A tyrosine on a helix near the target's C-terminus offers a binder a broad aromatic face, with leucine, isoleucine and phenylalanine side chains nearby and polar residues around them. The target is a Toprim domain-containing protein, possibly just one domain of it, and the binder is a nanobody. All the structures and binding effects below are computed, and none has been measured.

Target sequence: MNILQQNIEFNKFLFDFINQLNSEYINGAIILVEGKKDTNALVSLGFIGKTIEYCNNNNLSKIELKTQVYDKIIILFDYDAEGRRLTRKVLLRLNKTSIIELKYRRNLSFMSNNSIKRIEELSNFNPYIVLTENFI

Starting nanobody: EVQLVESGGGLVQPGGSLRLSCTTSTSDADFGIMGWYRQAPGKQRELVASIYNNDNTKYADSMKGRFTISRDNARNTVFLEMNNLTTEDTAVYYCNAVLFRAGRGLQSYWGQGTQVTVSS

This is the structural model for those sequences.
């Protein structure tokens, strides 16, 4: 387990992060990720909602159709060049008709000190044992 | 108050098998994660296996192929099948559940533990 995996402050952030995503889902938001491994990573942290996976749809018109029924779209694409390109692509297409929320993506990058490059890497964390063992 | 009850531990000879079960006291919470952890004397509690709300599973490397986690949705019960046990598997086994509850968010619950002893 690397230093970030055992970092108390980052694990507290992850616990709050996933709880905030669950609250957003219950309140009508949808999370947009690149693929199935990203969905699996969020679920492994305790996410109880659904995601839309860009790679399964691979068509902005299809993404737009699927997201229209939600009050808010939360973008959680990877931090590499492709993820940044997809983030801009979705933002430009959908910002006129939907509320696009980028703060979760930004906060994750900031709190990990840019050490997480792909959302699927979140599956390497277990805040529930780390915080339990470190008495919070 | 959610409580977890583990059962199925005991004394078994090396090479033997055991099945642990863990039942939650409530069914009105949304299931997020359930898992098994173990703690041998003088050691830190470690992951054995987890099962997620999409039925994906995760195993610690040392347990691959010998242990199987599963759940019975109708009975709010999670199982750990343990095969080919060795003395290194002697520990207290704890059930953990991470449940989403309306108005409270995600909460983590631990059972009191069940002893597994592998000895000739």
């Amino acid at each position: 387990m690397n230093i970030l995996q055992q970092n108390i402050e980052f694990n507290k952030f992850l616990f709050d992060f996933i709880n905030q995503l669950n609250s957003e889902y219950i309140n009508g938001a949808i999370i947009l990720v690149e693929g199935k491994k990203d969905t699996n990573a969020l679920v492994s942290l305790g996410f109880i909602g659904k995601t839309i996976e860009y790679c399964n749809n691979n068509n902005l018109s299809k993404i737009e159709l699927k997201t229209q029924v939600y009050d808010k779209i939360i973008i959680l694409f990877d931090y590499d060049a492709e993820g940044r390109r997809l983030t801009r692509k979705v933002l430009l297409r959908l910002n006129k008709t939907s509320i696009i929320e980028l703060k979760y993506r930004r906060n994750l990058s900031f709190m990990s000190n840019n050490s997480i490059k792909r959302i699927e890497e979140l599956s390497n964390f277990n805040p529930y044992i780390v915080l339990t063992e470190n008495f919070i | 108050e959610v409580q977890l009850v583990e059962s199925g531990g005991g004394l078994v000879q090396p090479g033997g098998s055991l099945r642990l079960s863990c039942t939650t006291s409530t069914s009105d919470a949304d299931f997020g994660i359930m898992g098994w952890y173990r703690q041998a004397p003088g050691k830190q509690r470690e992951l054995v296996a987890s099962i997620y709300n999409n039925d994906n599973t995760k195993y610690a490397d040392s347990m691959k192929g010998r242990f199987t986690i599963s759940r019975d949705n109708a009975r709010n019960t999670v199982f750990l099948e343990m095969n080919n046990l060795t003395t290194e598997d002697t520990a207290v086994y704890y059930c953990n559940a991470v449940l989403f509850r309306a108005g409270r968010g995600l909460q983590s619950y631990w059972g009191q533990g069940t002893q597994v002893t592998v000895s000739s």

Numbering runs sequentially along each chain, without an antibody scheme. The tyrosine is target Tyr128, and in the starting model the nanobody's Ile33 and Val98 rest against it. Each variant is compared with the parent sequence, meaning the best design up to that point.

## Variant 1: Tyr52 to Gly, Phe100 to Arg

Changing Tyr52 to Gly in CDR2 and Phe100 to Arg in CDR3 is predicted to impair binding severely. In the parent, Tyr52 lies against target Val43 and Ser44, while Phe100 meets target Asn22, Ile26 and Ile48. The variant has no reliable docked structure. Glycine removes one ring and arginine brings charge to a largely nonpolar patch, so either could be responsible.

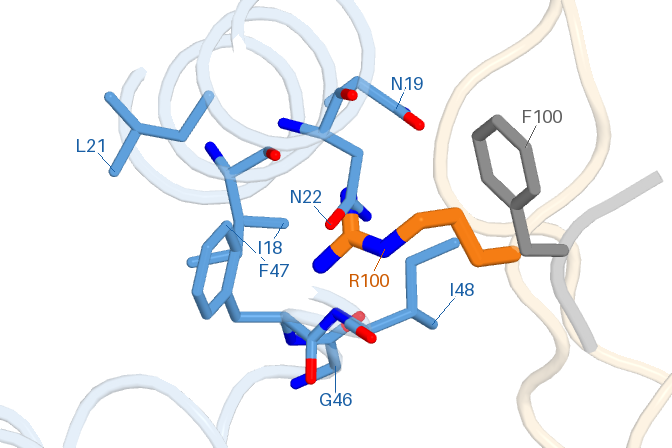
Phe100 to Arg, overlaid on the parent's pose near target Asn22 and Ile48, with the old side chain gray, the new one orange and target residues blue. Here and below, any dashes link polar atoms that lie close in one sampled model; the text goes by what most predictions agree on, which may be fewer bonds.

## Variant 2: Tyr52 to Leu

With Tyr52 to Leu alone, computed binding goes down sharply, and the model cannot place the nanobody with confidence. Hydrophobicity is apparently not enough here. A branched leucine probably cannot cover target Val43 and Ser44 as the flat tyrosine ring does.

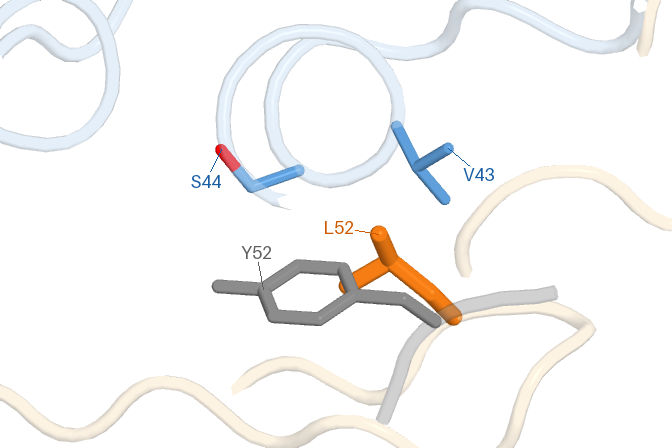
Tyr52 to Leu beside target Val43 and Ser44.

## Variant 3: Gly32 to Ala, Gly103 to Asp

Gly32 to Ala in CDR1, together with Gly103 to Asp in CDR3, is expected to enhance affinity. Gly32 only grazes target Val43 and Ile48, whereas Ala32 settles against target Gly46. Position 103 makes no lasting contact in either form.

Elsewhere, the nanobody's Leu106 gains target Phe15 and Tyr128, while its Ile33 loses target Leu45 and its Tyr37 loses target Asn126 and Ile129. The new methyl group may fill a small gap, and replacing glycines may stiffen the loops, but neither substitution is tested alone. Both join the parent sequence.

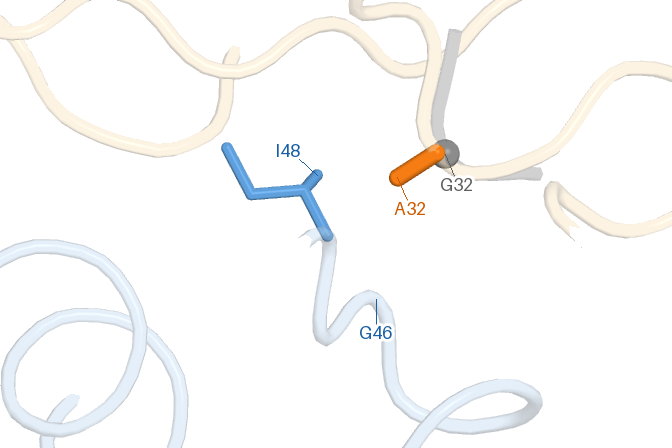
Gly32 to Ala near target Gly46 and Ile48.

## Variant 4: Tyr52 to Arg, Asn56 to Leu

Predicted binding is reduced by Tyr52 to Arg and Asn56 to Leu, both in CDR2. Arg52 still covers target Val43 and Ser44 and adds a hydrogen bond to the Ser44 backbone. Leu56 touches target Asn40 but cannot hydrogen bond to it as Asn56 does, and the nanobody's Asn54 loses its bond to Asn40 too. Leaving that target amide without these partners may cost more than arginine returns, though the two effects cannot be separated.

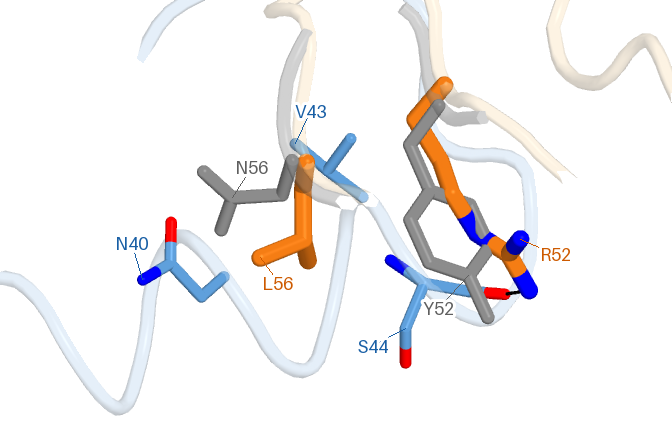
Tyr52 to Arg and Asn56 to Leu with target Asn40, Val43 and Ser44.

## Variant 5: Ser108 to Glu

Ser108 to Glu, in CDR3, makes the nanobody less likely to bind, by the model. Serine just brushes target Leu131, while glutamate lies against target Thr132 and hydrogen bonds to it. These added contacts do not explain the decline. One possibility is that partly burying a carboxylate costs more than the bond repays.

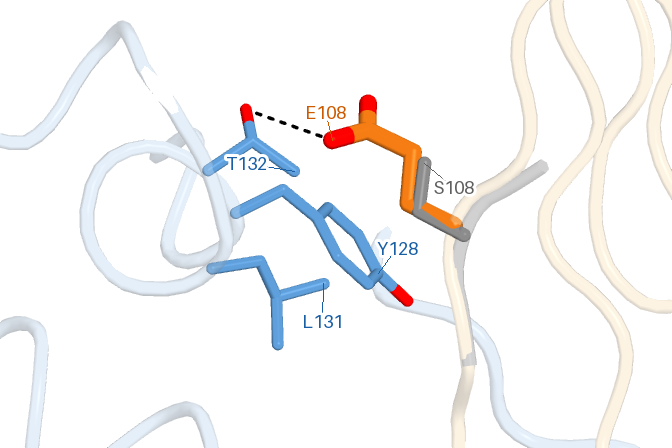
Ser108 to Glu near target Tyr128, Leu131 and Thr132.

## Variant 6: Leu106 to Phe

Computed binding goes down steeply with Leu106 to Phe in CDR3. The parent's leucine nestles among target Phe15, Ile18, Asn19 and Tyr128, and its backbone hydrogen bonds to Asn19. With phenylalanine, no dependable pose emerges, which suggests that the hollow is too tight or differently shaped for a rigid ring.

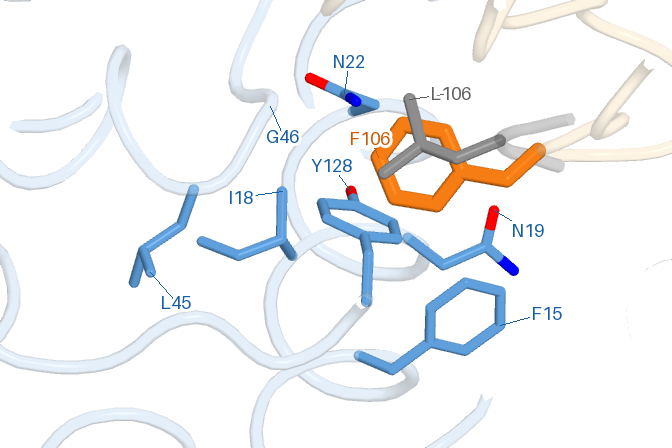
Leu106 to Phe among target Phe15, Ile18, Asn19 and Tyr128.

## Variant 7: Tyr52 to Lys, Asn54 to Asp

Pairing Tyr52 to Lys with Asn54 to Asp in CDR2 is expected to reduce affinity greatly, and the docking becomes uncertain. The parent's Asn54 hydrogen bonds to target Asn40 and leans on target Val43. Aspartate keeps that shape but gives up the amide's donor group and adds charge. Because the neighboring tyrosine ring disappears too, this says little about aspartate itself.

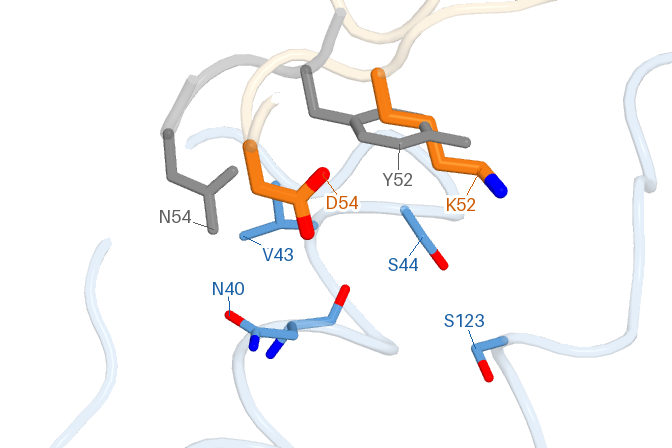
Tyr52 to Lys and Asn54 to Asp near target Asn40, Val43 and Ser44.

## Variant 8: Asn54 to Lys, Gly105 to Ser

Asn54 to Lys in CDR2 plus Gly105 to Ser in CDR3 is predicted to impair binding heavily, leaving no trustworthy pose. Lysine may be too long to reproduce the asparagine's bond to target Asn40. Gly105 only skims target Asn19, but a side chain there could disturb the loop that positions the nanobody's Leu106. Either explanation remains open.

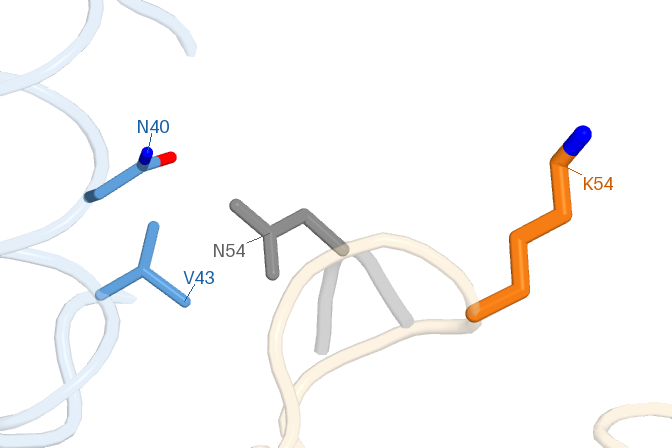
Asn54 to Lys, overlaid on the parent's pose beside target Asn40 and Val43.

## Variant 9: Leu106 to Ala

Leu106 to Ala leaves the nanobody far less likely to bind, by the model. Alanine keeps the backbone hydrogen bond to target Asn19 and still touches target Phe15 and Tyr128, but the packing against Ile18 and Asn19 is gone. Since the bond survives, the loss probably comes from underfilling the hollow. Taken with phenylalanine, this points to a narrow size preference.

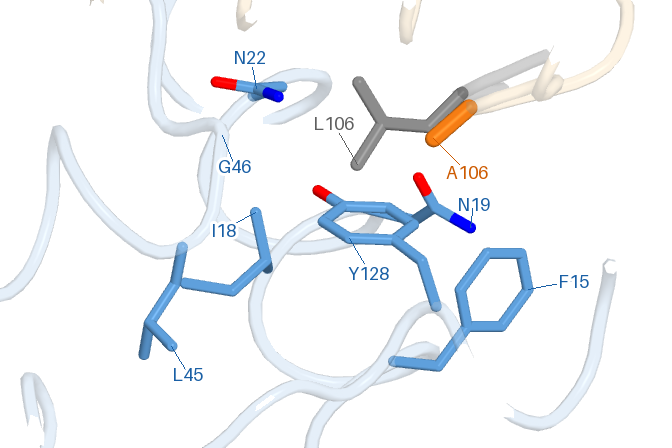
Leu106 to Ala with target Phe15, Ile18, Asn19 and Tyr128.

## Variant 10: Ile33 to Val, Val98 to Thr

Predicted binding is essentially unchanged by Ile33 to Val in CDR1 and Val98 to Thr in CDR3. Both new residues still rest on target Tyr128. Position 33 loses target Gly46, and the nanobody's Leu106 loses target Ile18 and Tyr128. Both substitutions preserve a beta-branched shape, which may be why they are tolerated, but they are not carried forward.

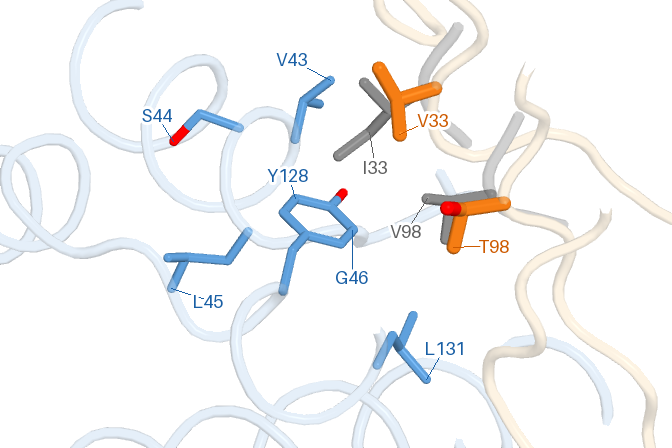
Ile33 to Val and Val98 to Thr near target Gly46 and Tyr128.

## Variant 11: Ser108 to Trp

Ser108 to Trp is expected to reduce affinity. The indole reaches target Tyr128, where serine had only a glancing contact with target Leu131. The extra packing does not account for the result, though so large a ring may be awkward to accommodate at this edge of the interface.

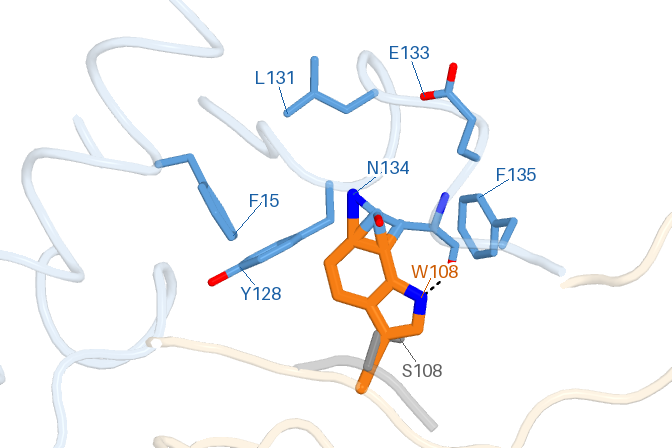
Ser108 to Trp near target Phe15, Tyr128 and Leu131.

## Variant 12: Leu106 to Asp

On changing Leu106 to Asp, computed binding goes down drastically, and the model finds no convincing arrangement. Aspartate branches as leucine does, but it would put a charge among target Phe15, Ile18 and Tyr128. The hollow appears to need nonpolar character as well as a suitable size.

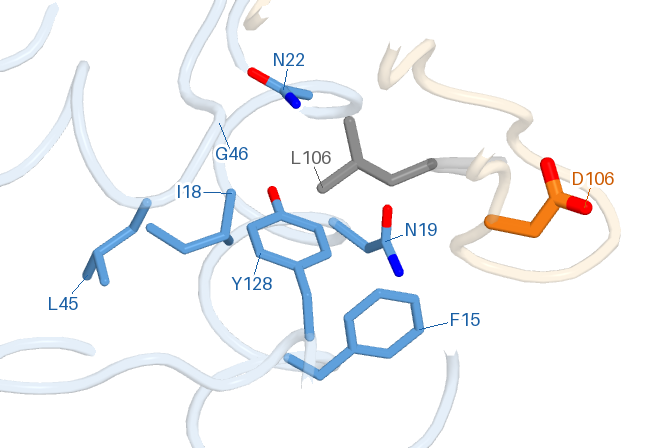
Leu106 to Asp, overlaid on the parent's pose among target Phe15, Ile18, Asn19 and Tyr128.

## Variant 13: Tyr52 to Lys

By itself, Tyr52 to Lys is predicted to impair binding severely, again without a reliable pose. It is therefore sufficient to account for variant 7. A thin, flexible lysine presumably covers target Val43 and Ser44 poorly. Arginine's flat guanidinium group may be a closer stand-in for the ring, which would fit the pose retained in variant 4.

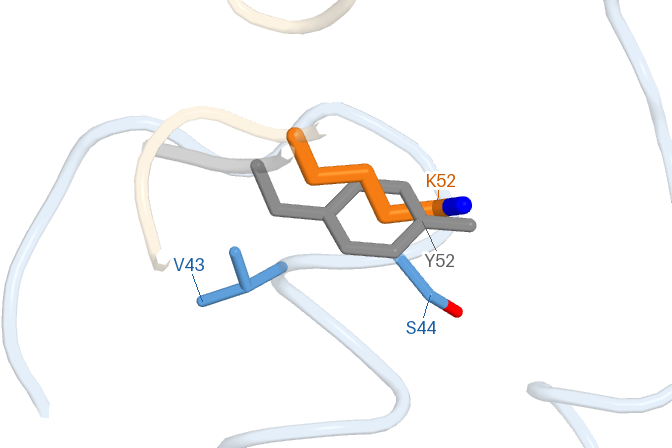
Tyr52 to Lys beside target Val43 and Ser44.

## Variant 14: Tyr52 to Arg, Leu106 to Phe

Predicted binding is greatly reduced when Tyr52 to Arg is combined with Leu106 to Phe. The parent's contacts with target Val43 and Ser44, and with the hollow beside target Ile18, give way to an unresolved interface. Phe106 alone has a similar effect, so all this shows about arginine is that it offers no rescue.

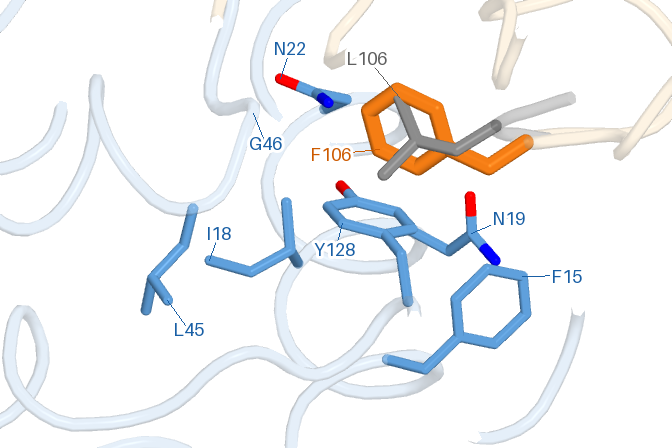
Leu106 to Phe near target Phe15, Ile18, Asn19 and Tyr128.

## Variant 15: Asp28 to Asn

Asp28 to Asn, in CDR1, is predicted to improve binding. Neither residue holds a steady contact with the target, and the differences appear farther away. Framework Tyr37 regains its hydrogen bond to target Asn126 and its packing with target Ile129. CDR2 Lys58 bonds to the backbone of target Ser123, while the nanobody's Leu106 loses target Tyr128.

Removing a negative charge may alter the loop or the way the nanobody sits, but the contacts reveal no direct mechanism. Asn28 enters the parent sequence.

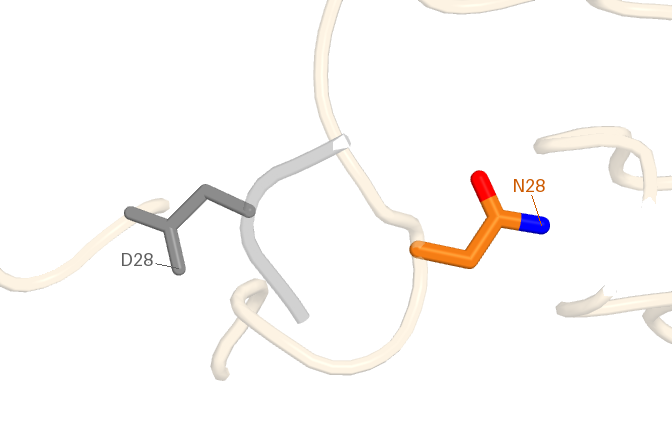
Asp28 to Asn, with the previous binder overlaid on the new pose and no target residue close enough to draw.

## Variant 16: Arg101 to Phe, Ser108 to Asn

Computed binding goes up with Arg101 to Phe and Ser108 to Asn, both in CDR3. Position 101 has no persistent target contact before or after. Ser108 is only marginally in touch with target Tyr128 in this parent, whereas Asn108 packs against it and hydrogen bonds to both its backbone and target Thr132. Framework Trp110 also picks up target Ile129.

A compact, neutral amide may suit this edge better than charged glutamate or bulky tryptophan, although Phe101 could contribute indirectly. Both substitutions are kept.

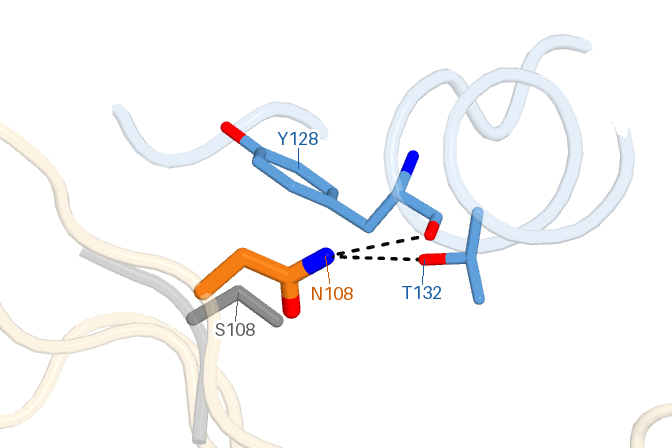
Ser108 to Asn with target Tyr128 and Thr132.

## Variant 17: Phe100 to His

With Phe100 to His, predicted binding stays about level. Histidine keeps target Asn22 and Ile48 but no longer reaches target Ile26. The nanobody's Tyr52 gains contact with target Val43, and its Leu106 loses target Phe15. A smaller, more polar ring seems adequate here, but the parent sequence retains phenylalanine.

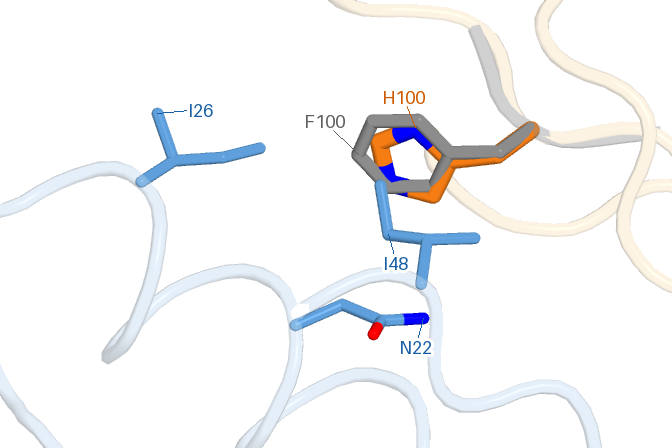
Phe100 to His near target Asn22, Ile26 and Ile48.

## Variant 18: Val98 to Pro

Val98 to Pro makes the nanobody much less likely to bind, by the model, and no pose is well supported. The parent's valine rests on target Tyr128 from the base of CDR3. Threonine is tolerated there in variant 10, so the likely problem is proline's constrained backbone and missing amide hydrogen, which could distort the loop.

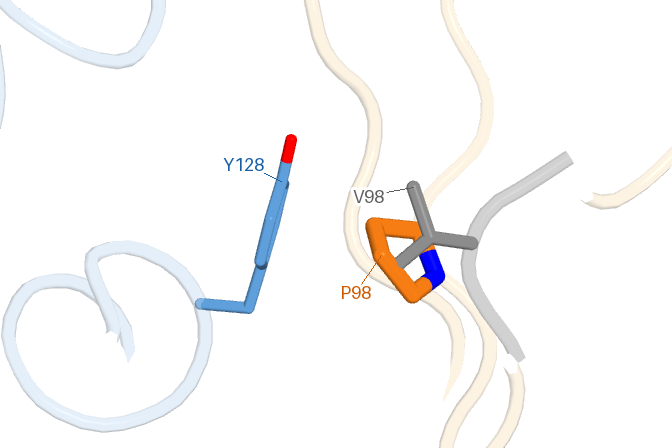
Val98 to Pro, overlaid on the parent's pose beside target Tyr128.

## What the predictions favor

The best design overall is variant 16, which carries Asp28 to Asn, Gly32 to Ala, Arg101 to Phe, Gly103 to Asp and Ser108 to Asn. Its predicted binding is greatly improved over the start, and its interface is modelled with confidence.

Final nanobody: EVQLVESGGGLVQPGGSLRLSCTTSTSNADFAIMGWYRQAPGKQRELVASIYNNDNTKYADSMKGRFTISRDNARNTVFLEMNNLTTEDTAVYYCNAVLFFADRGLQNYWGQGTQVTVSS

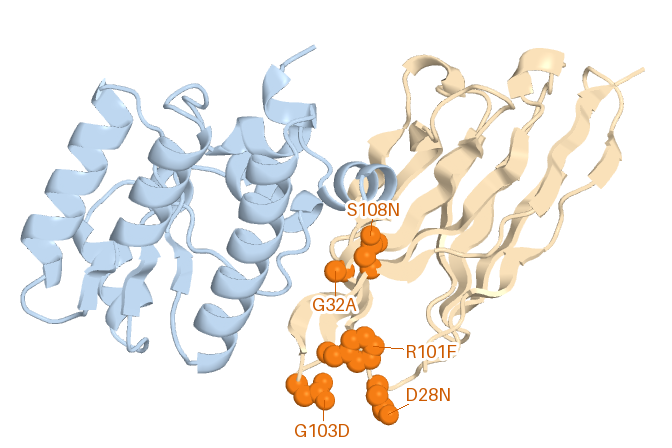
The final complex, with the target pale blue, the nanobody pale orange and the side chains that differ from the start as orange spheres.

The predictions most clearly favor keeping the nanobody's Leu106 in the hollow by target Phe15, Ile18 and Asn19, and its Tyr52 against the helix bearing target Val43 and Ser44. Around target Tyr128, they favor beta-branched residues at binder positions 33 and 98. A ring at binder position 100, phenylalanine or histidine, suits target Asn22 and Ile48.

The polar edges appear to suit neutral amides, with binder Asn54 and Asn56 facing target Asn40, and binder Asn108 facing target Thr132 and the Tyr128 backbone. Binder Ala32 fits beside target Gly46. These preferences are less certain because they come from paired substitutions. Framework Tyr37, Arg45 and Trp110 pack around target Ile129 but remain untested, and binder Asn28 is favored without touching the target.

The predictions argue against leucine or lysine at binder position 52, against alanine, phenylalanine or aspartate at 106, against glutamate or tryptophan at 108, and against proline at 98. As position 108 shows, an added contact does not ensure better predicted binding, since the side chain's size and charge also seem to matter.